# Designing an antibody against an Oceanospirillaceae site-specific integrase

Target integrase sequence: MSSPFIQALRDHMRARHYSKRTEKTYIYWTIFYIRFNNLSHPNDLSSRDIVRFLEYLVVERNVTASTQKTALNALIYLHRQFLGWDEAQLQLGAFRRASKPKNSPLYCPVMKSKQYFAIYRESTCYAHT

Starting antibody Fv, numbered sequentially along each chain: VH: QVQLVQSGAEVKKPGASVKVSCKASGYNADLRVVSWVRQAPGQGLEWMGVIFGLGNIHYAQKLQGRVTMTTDTSTSTAYMELRSLRSDDTAVYYCARLHLDSMGVWGQGTTVTVSS VL: DIQMTQSPSSLSASVGDRVTITCRASEDIDDDLSWYQQKPGKAPKLLIYAASRLHTGVPSRFSGSGSGTDFTLTISSLQPEDFATYYCQQDYEWFTFGQGTKLEIK

Predicted structure:
Amino acid sequence: MSSPFIQALRDHMRARHYSKRTEKTYIYWTIFYIRFNNLSHPNDLSSRDIVRFLEYLVVERNVTASTQKTALNALIYLHRQFLGWDEAQLQLGAFRRASKPKNSPLYCPVMKSKQYFAIYRESTCYAHT
Amino acid sequence: QVQLVQSGAEVKKPGASVKVSCKASGYNADLRVVSWVRQAPGQGLEWMGVIFGLGNIHYAQKLQGRVTMTTDTSTSTAYMELRSLRSDDTAVYYCARLHLDSMGVWGQGTTVTVSS
Amino acid sequence: DIQMTQSPSSLSASVGDRVTITCRASEDIDDDLSWYQQKPGKAPKLLIYAASRLHTGVPSRFSGSGSGTDFTLTISSLQPEDFATYYCQQDYEWFTFGQGTKLEIK
């Protein structure tokens, strides 16, 4: 745990009694979002960048609806609760939503735990037959 | 890009307080992630604290209890107040906007002189 | 607190020289190290972050290396505008600056 920004975010969630699982999940999505935006600070970005990231997850990574919703919740926490964005700043509008296939979910390998603070890696996906 | 413009020089007596402002201007002038650094004459840089968003503040242990950092998003202005001033608080005070955890954009500095 | 110690405290060099400045952390800080340049009467400017990544607009003659406790800033061919004081800064556990290295023209 090496970043003051990420440590402050983690401490913020702990003070609000979020579970360790939720904490790890929100940290994962925050880091992924930052890396997706070329290591830009979220306050240097706009709500359009959030939308672009969420649509990237669907279009390029073919994530499930559950996964996209989890990413959305993590980014809402980051911007509203931690960074203090107001409702006007966090106007996402309509964006492409994932659909959940009933019979053939797409599986992607999860980033290894040491990658919370390390180099982002592309995941490999495959479908069940 | 963004520029940070700080308030003017201050001369204070020991025991007083000083409040330095830091206004962001230009494209994308958001100051919700700001650090403060000071530099005594002929000395190095000393980190004072950081504010992340609303209410997420961490002060250097040396200054805990004497410093308050705030932001006003409606005016894109950050503030640092140092209380119970001593002569060794004489320094140039800088605000810096973070690029994640690095200080990518700095204000011009505000000289604060504390003398009896 | 993590202490950052720079070497040397000052040095003199000529235009065109290769210059190396070192920074040592009191404990392992991974690659969480930045370098800043400061000229007299002016605010510092970010040069290098994450030990080795050049900040936007920084000339390629500047490079950073190291991990763990030992870090270096190198200027491959010193230019007249490079005479300044250089600071390292860790961001592994909040923030700490080194004491600075003054680079003077010979």
């Amino acid at each position: 745990m090496s970043s003051p920004f990420i440590q402050a975010l983690r401490d913020h969630m702990r003070a609000r009694h979020y579970s360790k699982r939720t904490e790890k999940t929100y940290i994962y999505w925050t880091i992924f979002y930052i890396r997706f935006n070329n290591l830009s600070h979220p306050n240097d970005l706009s709500s359009r960048d959030i939308v672009r990231f969420l649509e990237y997850l669907v279009v390029e990574r073919n994530v499930t609806a559950s996964t996209q919703k989890t990413a959305l919740n993590a980014l809402i926490y980051l911007h509203r609760q931690f960074l203090g964005w107001d409702e006007a700043q966090l106007q996402l509008g309509a964006f492409r939503r994932a659909s959940k296939p009933k019979n053939s979910p797409l599986y992607c390998p999860v980033m290894k735990s040491k990658q919370y603070f390390a180099i982002y890696r592309e995941s490999t996906c495959y479908a069940h037959t | 890009q963004v520029q940070l413009v700080q308030s003017g020089a201050e001369v204070k007596k020991p025991g007083a307080s000083v409040k330095v402002s830091c206004k962001a201007s230009g494209y994308n002038a958001d100051l919700r992630v700001v650090s403060w650094v000071r530099q005594a004459p002929g000395q190095g840089l000393e980190w004072m604290g950081v504010i992340f968003g609303l209410g997420n503040i961490h002060y250097a242990q040396k200054l805990q209890g004497r410093v308050t950092m705030t932001t006003d998003t409606s005016t894109s202005t950050a503030y640092m107040e140092l209380r119970s001033l001593r002569s060794d608080d004489t320094a140039v005070y800088y605000c810096a906007r973070l690029h994640l955890d690095s200080m990518g954009v700095w204000g011009q500095g505000t000289t604060v002189t504390v003398s009896s | 607190d993590i202490q950052m110690t720079q070497s040397p405290s000052s040095l003199s060099a000529s235009v065109g020289d290769r210059v190396t400045i070192t920074c040592r952390a009191s404990e392992d800080i991974d690659d969480d190290l930045s370098w800043y340049q400061q000229k007299p009467g002016k605010a510092p400017k970010l040069l290098i972050y994450a030990a080795s990544r050049l900040h936007t607009g920084v000339p390629s003659r500047f490079s950073g290396s190291g991990s763990g406790t030992d870090f270096t800033l190198t200027i491959s061919s010193l230019q007249p505008e490079d005479f300044a004081t250089y600071y390292c800064q860790q961001d592994y556990e909040w923030f700490t600056f080194g004491q600075g290295t003054k680079l003077e023209i010979k």

All structures and binding effects described here come from computation, not experiment.

## Around the target's N-terminus

Problem: What does light F95W, in CDR-L3, do to the starting design?

Solution: Predicted affinity is about unchanged, so the starting design remains the incumbent, the best so far. Both rings rest against target P4, and tryptophan's extra surface apparently adds little.

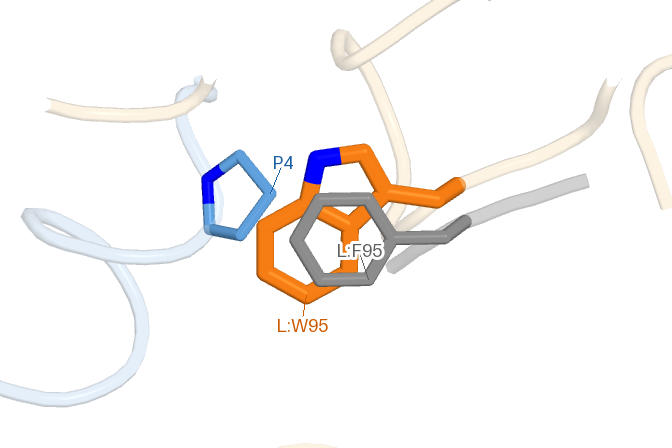
Light F95W beside target P4, with the old side chain gray, the new one orange and the target blue. Only one of the repeated predictions is pictured each time, with dashes for its possible hydrogen bonds; the text goes by what most predictions agree on, which may be fewer bonds.

Problem: How does heavy D101P (CDR-H3) fare with light Y92L (CDR-L3)?

Solution: Predicted binding is weaker, and the mutant cannot be placed reliably. Heavy D101 hydrogen-bonds to target S3 and the F5 backbone, which proline's side chain cannot do. Light Y92 touches target S2, so either mutation could be responsible.

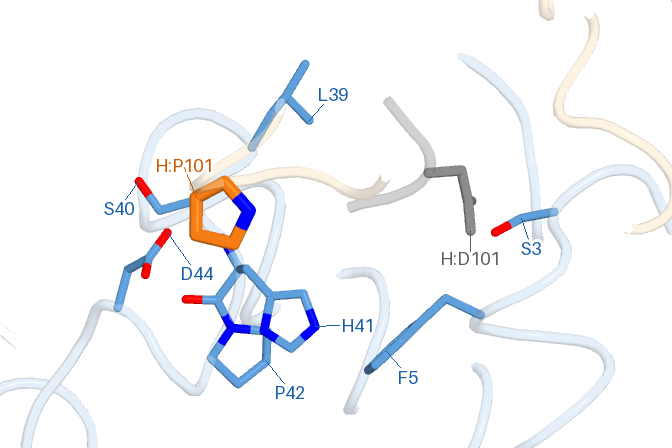
Heavy D101P near target S3 and F5, overlaid on the incumbent's pose.

## CDR-H2 and CDR-H1

Problem: What happens when heavy N56S shortens a side chain in CDR-H2?

Solution: The mutation is computed to be unfavorable, leaving the binding mode uncertain. Heavy N56 lies against target F82, and serine may supply too little contact in this setting.

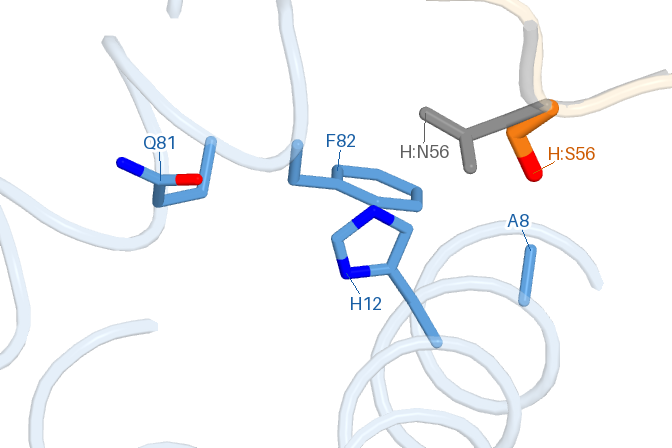
Heavy N56S near target H12 and F82, superimposed on the incumbent's pose.

Problem: Can CDR-H1 accommodate heavy R32T?

Solution: Predicted affinity is lower, and no dependable pose emerges. Heavy R32 leans on target W85 and hydrogen-bonds to target Q89. Threonine is probably too short to do both.

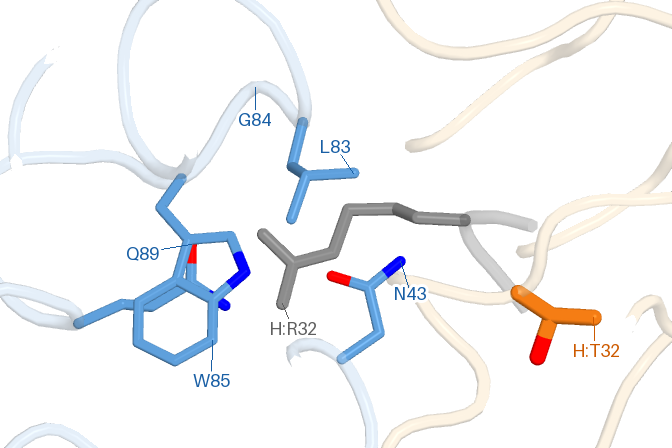
Heavy R32T with target W85 and Q89.

Problem: What about heavy R32Y together with light Y92N?

Solution: The pair is predicted to destabilize the complex, whose geometry becomes unclear. Tyrosine may lack arginine's flexible reach toward target W85 and Q89, while asparagine removes the ring beside target S2. Their effects cannot be separated.

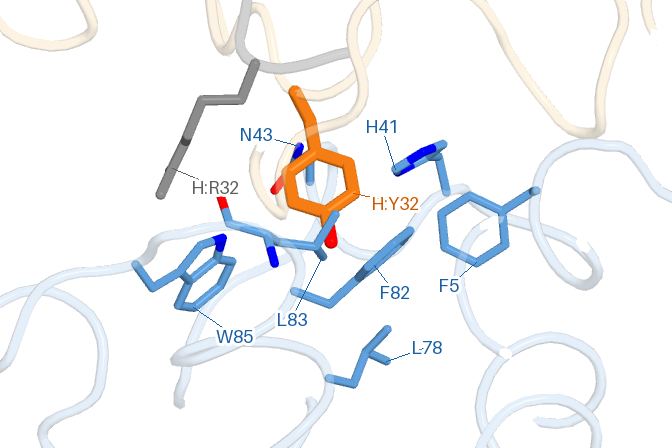
Heavy R32Y near target L83 and W85, laid onto the incumbent's pose.

Problem: How do the nonpolar swaps heavy V33I (CDR-H1) and light F95V fare?

Solution: Predicted binding weakens, with no well-defined placement. Heavy V33 touches target H41, where isoleucine's extra branch length might fit awkwardly. Alternatively, valine at light 95 may cover target P4 less well than a ring does.

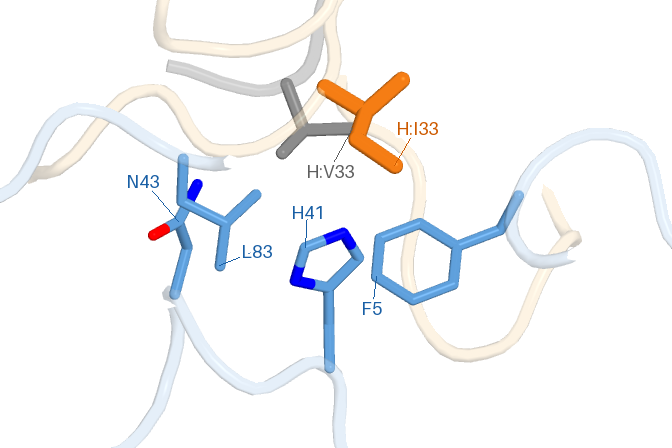
Heavy V33I near target H41, overlaid on the incumbent's pose.

Problem: What follows from introducing a positive charge with heavy V33R?

Solution: Predicted affinity is much higher, and this mutant becomes the incumbent. Arginine keeps the contact with target H41 and adds a salt bridge to target D44. Two hydrogen bonds also appear, from heavy N28 to target D44 and from heavy H99 to the target L39 backbone. The long, charged side chain probably anchors this patch and helps its neighbors engage.

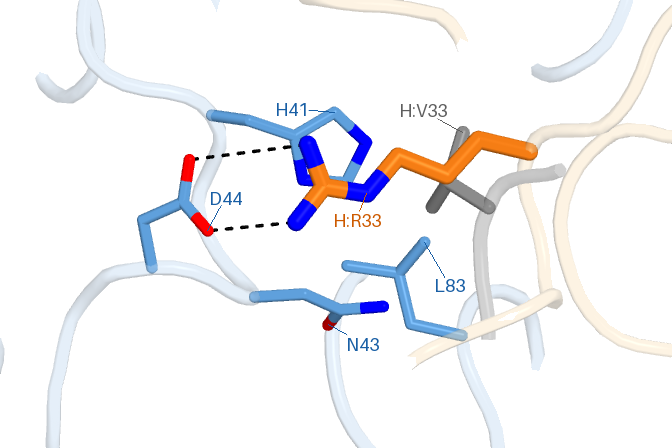
Heavy V33R with target H41 and D44.

Problem: With heavy R33 in place, what do heavy G53Y and N56A do in CDR-H2?

Solution: They are computed to be strongly unfavorable, and the pose is unresolved. Heavy G53 only grazes target F82 and L83, but that need not mean there is room for tyrosine. Alanine may also forfeit the contacts heavy N56 now makes with target H12 and F82.

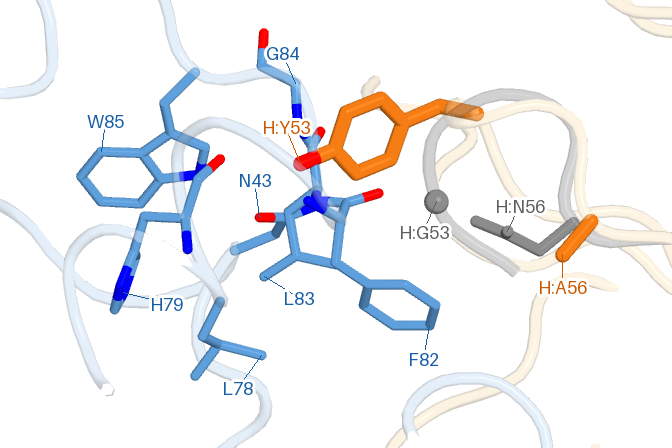
Heavy G53Y and N56A near target F82 and L83, superimposed on the incumbent's pose.

Problem: How does heavy R33F perform alongside light D30S, in CDR-L1?

Solution: Predicted binding is far weaker, without a trustworthy pose. Phenylalanine might still touch target H41 but cannot form a salt bridge with target D44. Light D30 has no consistent target contact, making the lost arginine the likelier, though unproven, cause.

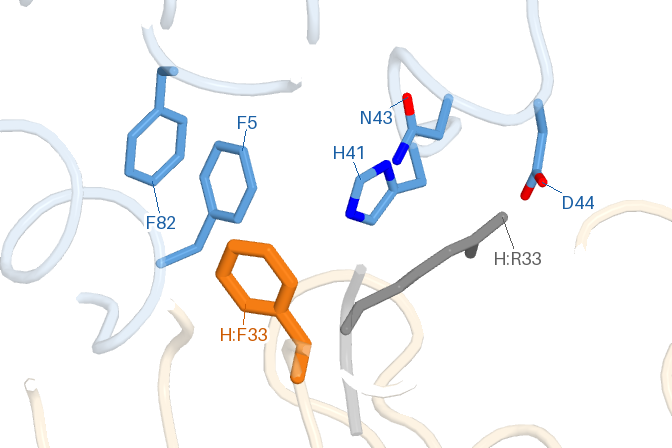
Heavy R33F with target H41 and D44.

Problem: What if heavy R33V restores the original valine while heavy N56T alters CDR-H2?

Solution: This mutant is predicted to destabilize the complex greatly, and its orientation is uncertain. The reversion removes the charge paired with target D44, which could suffice to explain the drop. Threonine's own effect beside target H12 and F82 is unknown.

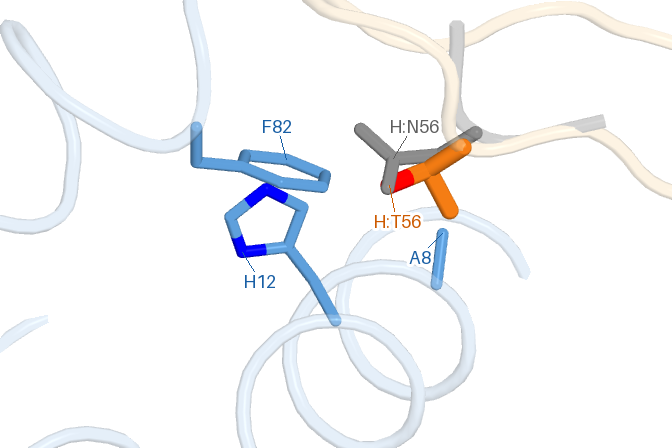
Heavy N56T with target H12 and F82.

## CDR-H3 and CDR-L3

Problem: What is the effect of the aromatic substitution heavy D101F?

Solution: Predicted affinity falls sharply, and no reliable arrangement is found. Heavy D101 nestles against target S3, P4 and F5, hydrogen-bonding to S3 and the F5 backbone. Helix starts expose backbone NH groups that suit a carboxylate, and a phenyl ring cannot satisfy them in the same way.

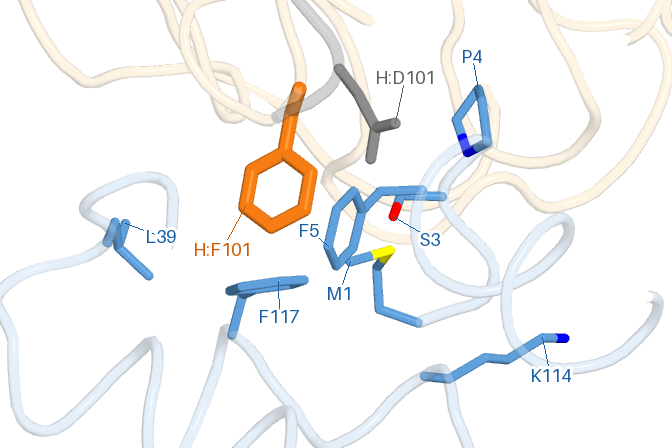
Heavy D101F with target S3, P4 and F5.

Problem: Does adding a hydroxyl through light F95Y matter?

Solution: The mutation is computed to be roughly neutral, so the incumbent stays. Tyrosine preserves the contact with target P4, suggesting that the ring is what counts. Heavy H99 loses its hydrogen bond to the target L39 backbone and light Y92 its contact with target M1, without evident cost.

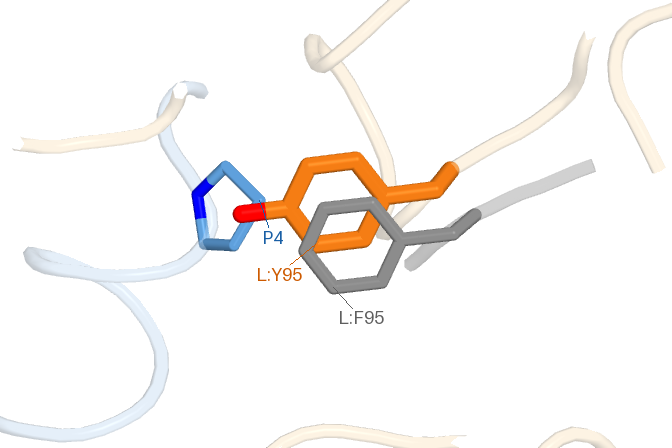
Light F95Y beside target P4.

Problem: What happens when heavy D101G removes a side chain altogether?

Solution: Predicted binding is much weaker, and the placement is ambiguous. Glycine has no bulk to clash, so this points to aspartate's hydrogen bonds with target S3 and F5 as the missing ingredient, although added loop flexibility could contribute.

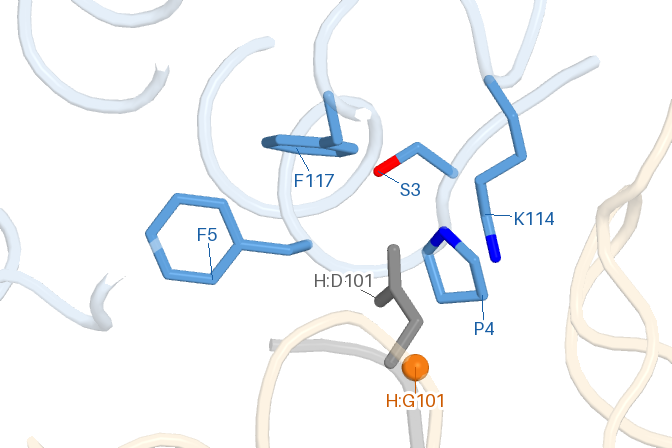
Heavy D101G near target S3, P4 and F5, laid onto the incumbent's pose.

## Around target F5 and F82

Problem: How do two enlargements, heavy F52W (CDR-H2) and L100F (CDR-H3), fare?

Solution: Together they are computed to be highly unfavorable, yielding no clear pose. Heavy F52 contacts target P4, F5, A8 and F82, while heavy L100 fits among target F5, I34, L39 and H41. Either enlargement might overfill its space.

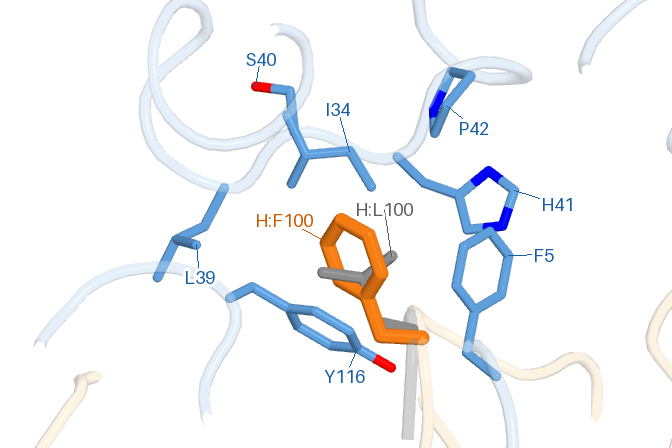
Heavy L100F with target F5, I34, L39 and H41.

Problem: What does the smaller side chain of heavy F52A do?

Solution: Predicted affinity is far lower, with the binding mode left in doubt. A methyl group probably cannot cover the nonpolar surface formed by target P4, F5, A8 and F82.

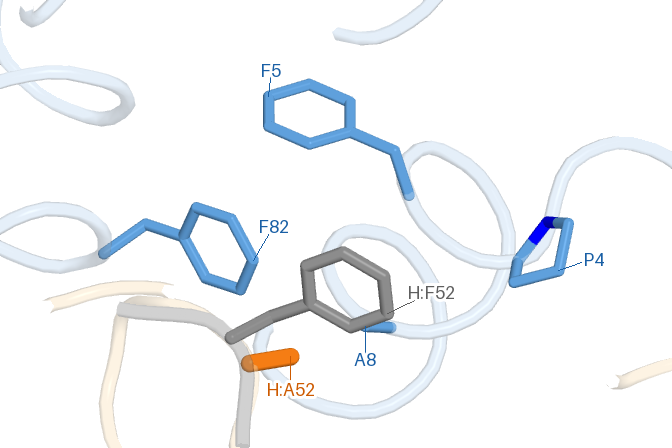
Heavy F52A near target P4, F5, A8 and F82, overlaid on the incumbent's pose.

Problem: What results from combining heavy F52M with heavy N56S?

Solution: The pair is predicted to stabilize the complex and becomes the incumbent. Methionine keeps target P4, F5 and A8 but gives up F82, while serine keeps target F82 but gives up H12. Heavy L54 gains a backbone hydrogen bond to target H12, and heavy R32 stops packing against target G84.

Flexible methionine may let the loop settle differently while still covering the nonpolar patch. Heavy N56S alone was computed to be unfavorable in the starting design, so its effect may depend on its surroundings. Neither mutation can be credited individually.

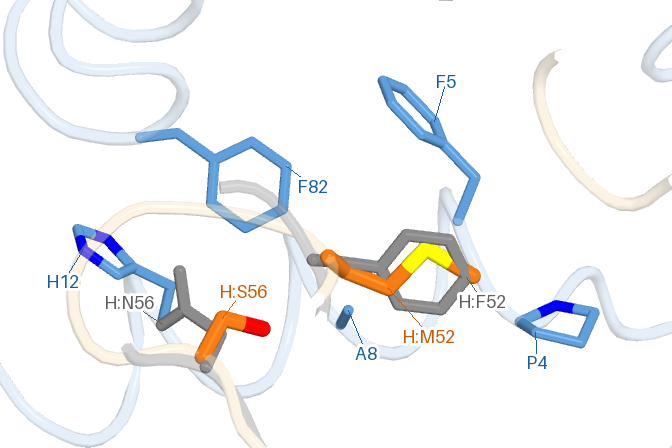
Heavy F52M and N56S with target P4, F5, A8, H12 and F82.

## Beside target L83 and G84

Problem: Can heavy R32M, long but uncharged, substitute for arginine?

Solution: Predicted binding is far weaker. In the incumbent, heavy R32 hydrogen-bonds to the backbone of target L83 and G84. Methionine makes no lasting target contact, the pose moves, and light Y92 loses target M1. Length alone seems insufficient without arginine's hydrogen-bond donors.

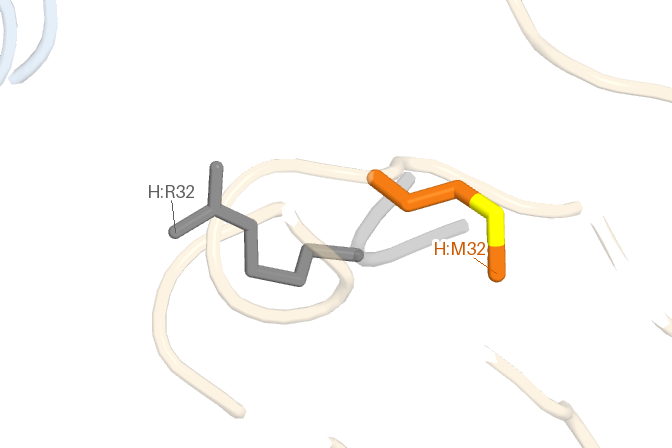
Heavy R32M, with the old binder laid onto the new pose and no target residue close enough to draw.

## What the target wants

The best design carries heavy V33R, F52M and N56S. Its predicted binding is far stronger than the starting design's, and its interface is modelled with confidence.

Final sequence: VH: QVQLVQSGAEVKKPGASVKVSCKASGYNADLRRVSWVRQAPGQGLEWMGVIMGLGSIHYAQKLQGRVTMTTDTSTSTAYMELRSLRSDDTAVYYCARLHLDSMGVWGQGTTVTVSS VL: DIQMTQSPSSLSASVGDRVTITCRASEDIDDDLSWYQQKPGKAPKLLIYAASRLHTGVPSRFSGSGSGTDFTLTISSLQPEDFATYYCQQDYEWFTFGQGTKLEIK

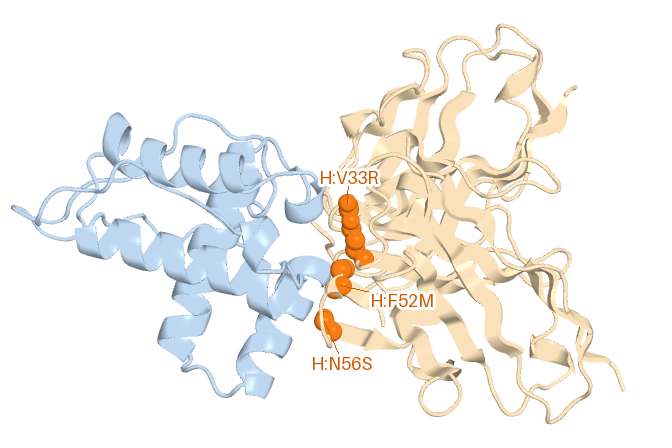
The final complex, with the target pale blue, the binder pale orange and the mutated side chains as orange spheres.

The predictions favor three charged anchors: heavy R33 against target H41 and D44, heavy R32 donating hydrogen bonds to the target L83 and G84 backbone, and heavy D101 bonding to target S3 and the F5 backbone.

Between them, they favor fitted nonpolar side chains: methionine at heavy 52 over target P4, F5 and A8, accompanied by serine at heavy 56 against target F82, and the original heavy L100 among target F5, I34, L39 and H41. At light 95, phenylalanine, tyrosine and tryptophan serve about equally against target P4.

They argue against replacing the charged anchors or shrinking heavy 52 to alanine. Larger aromatics at heavy 52, 53 and 100 also look risky, though these were tested only alongside other mutations.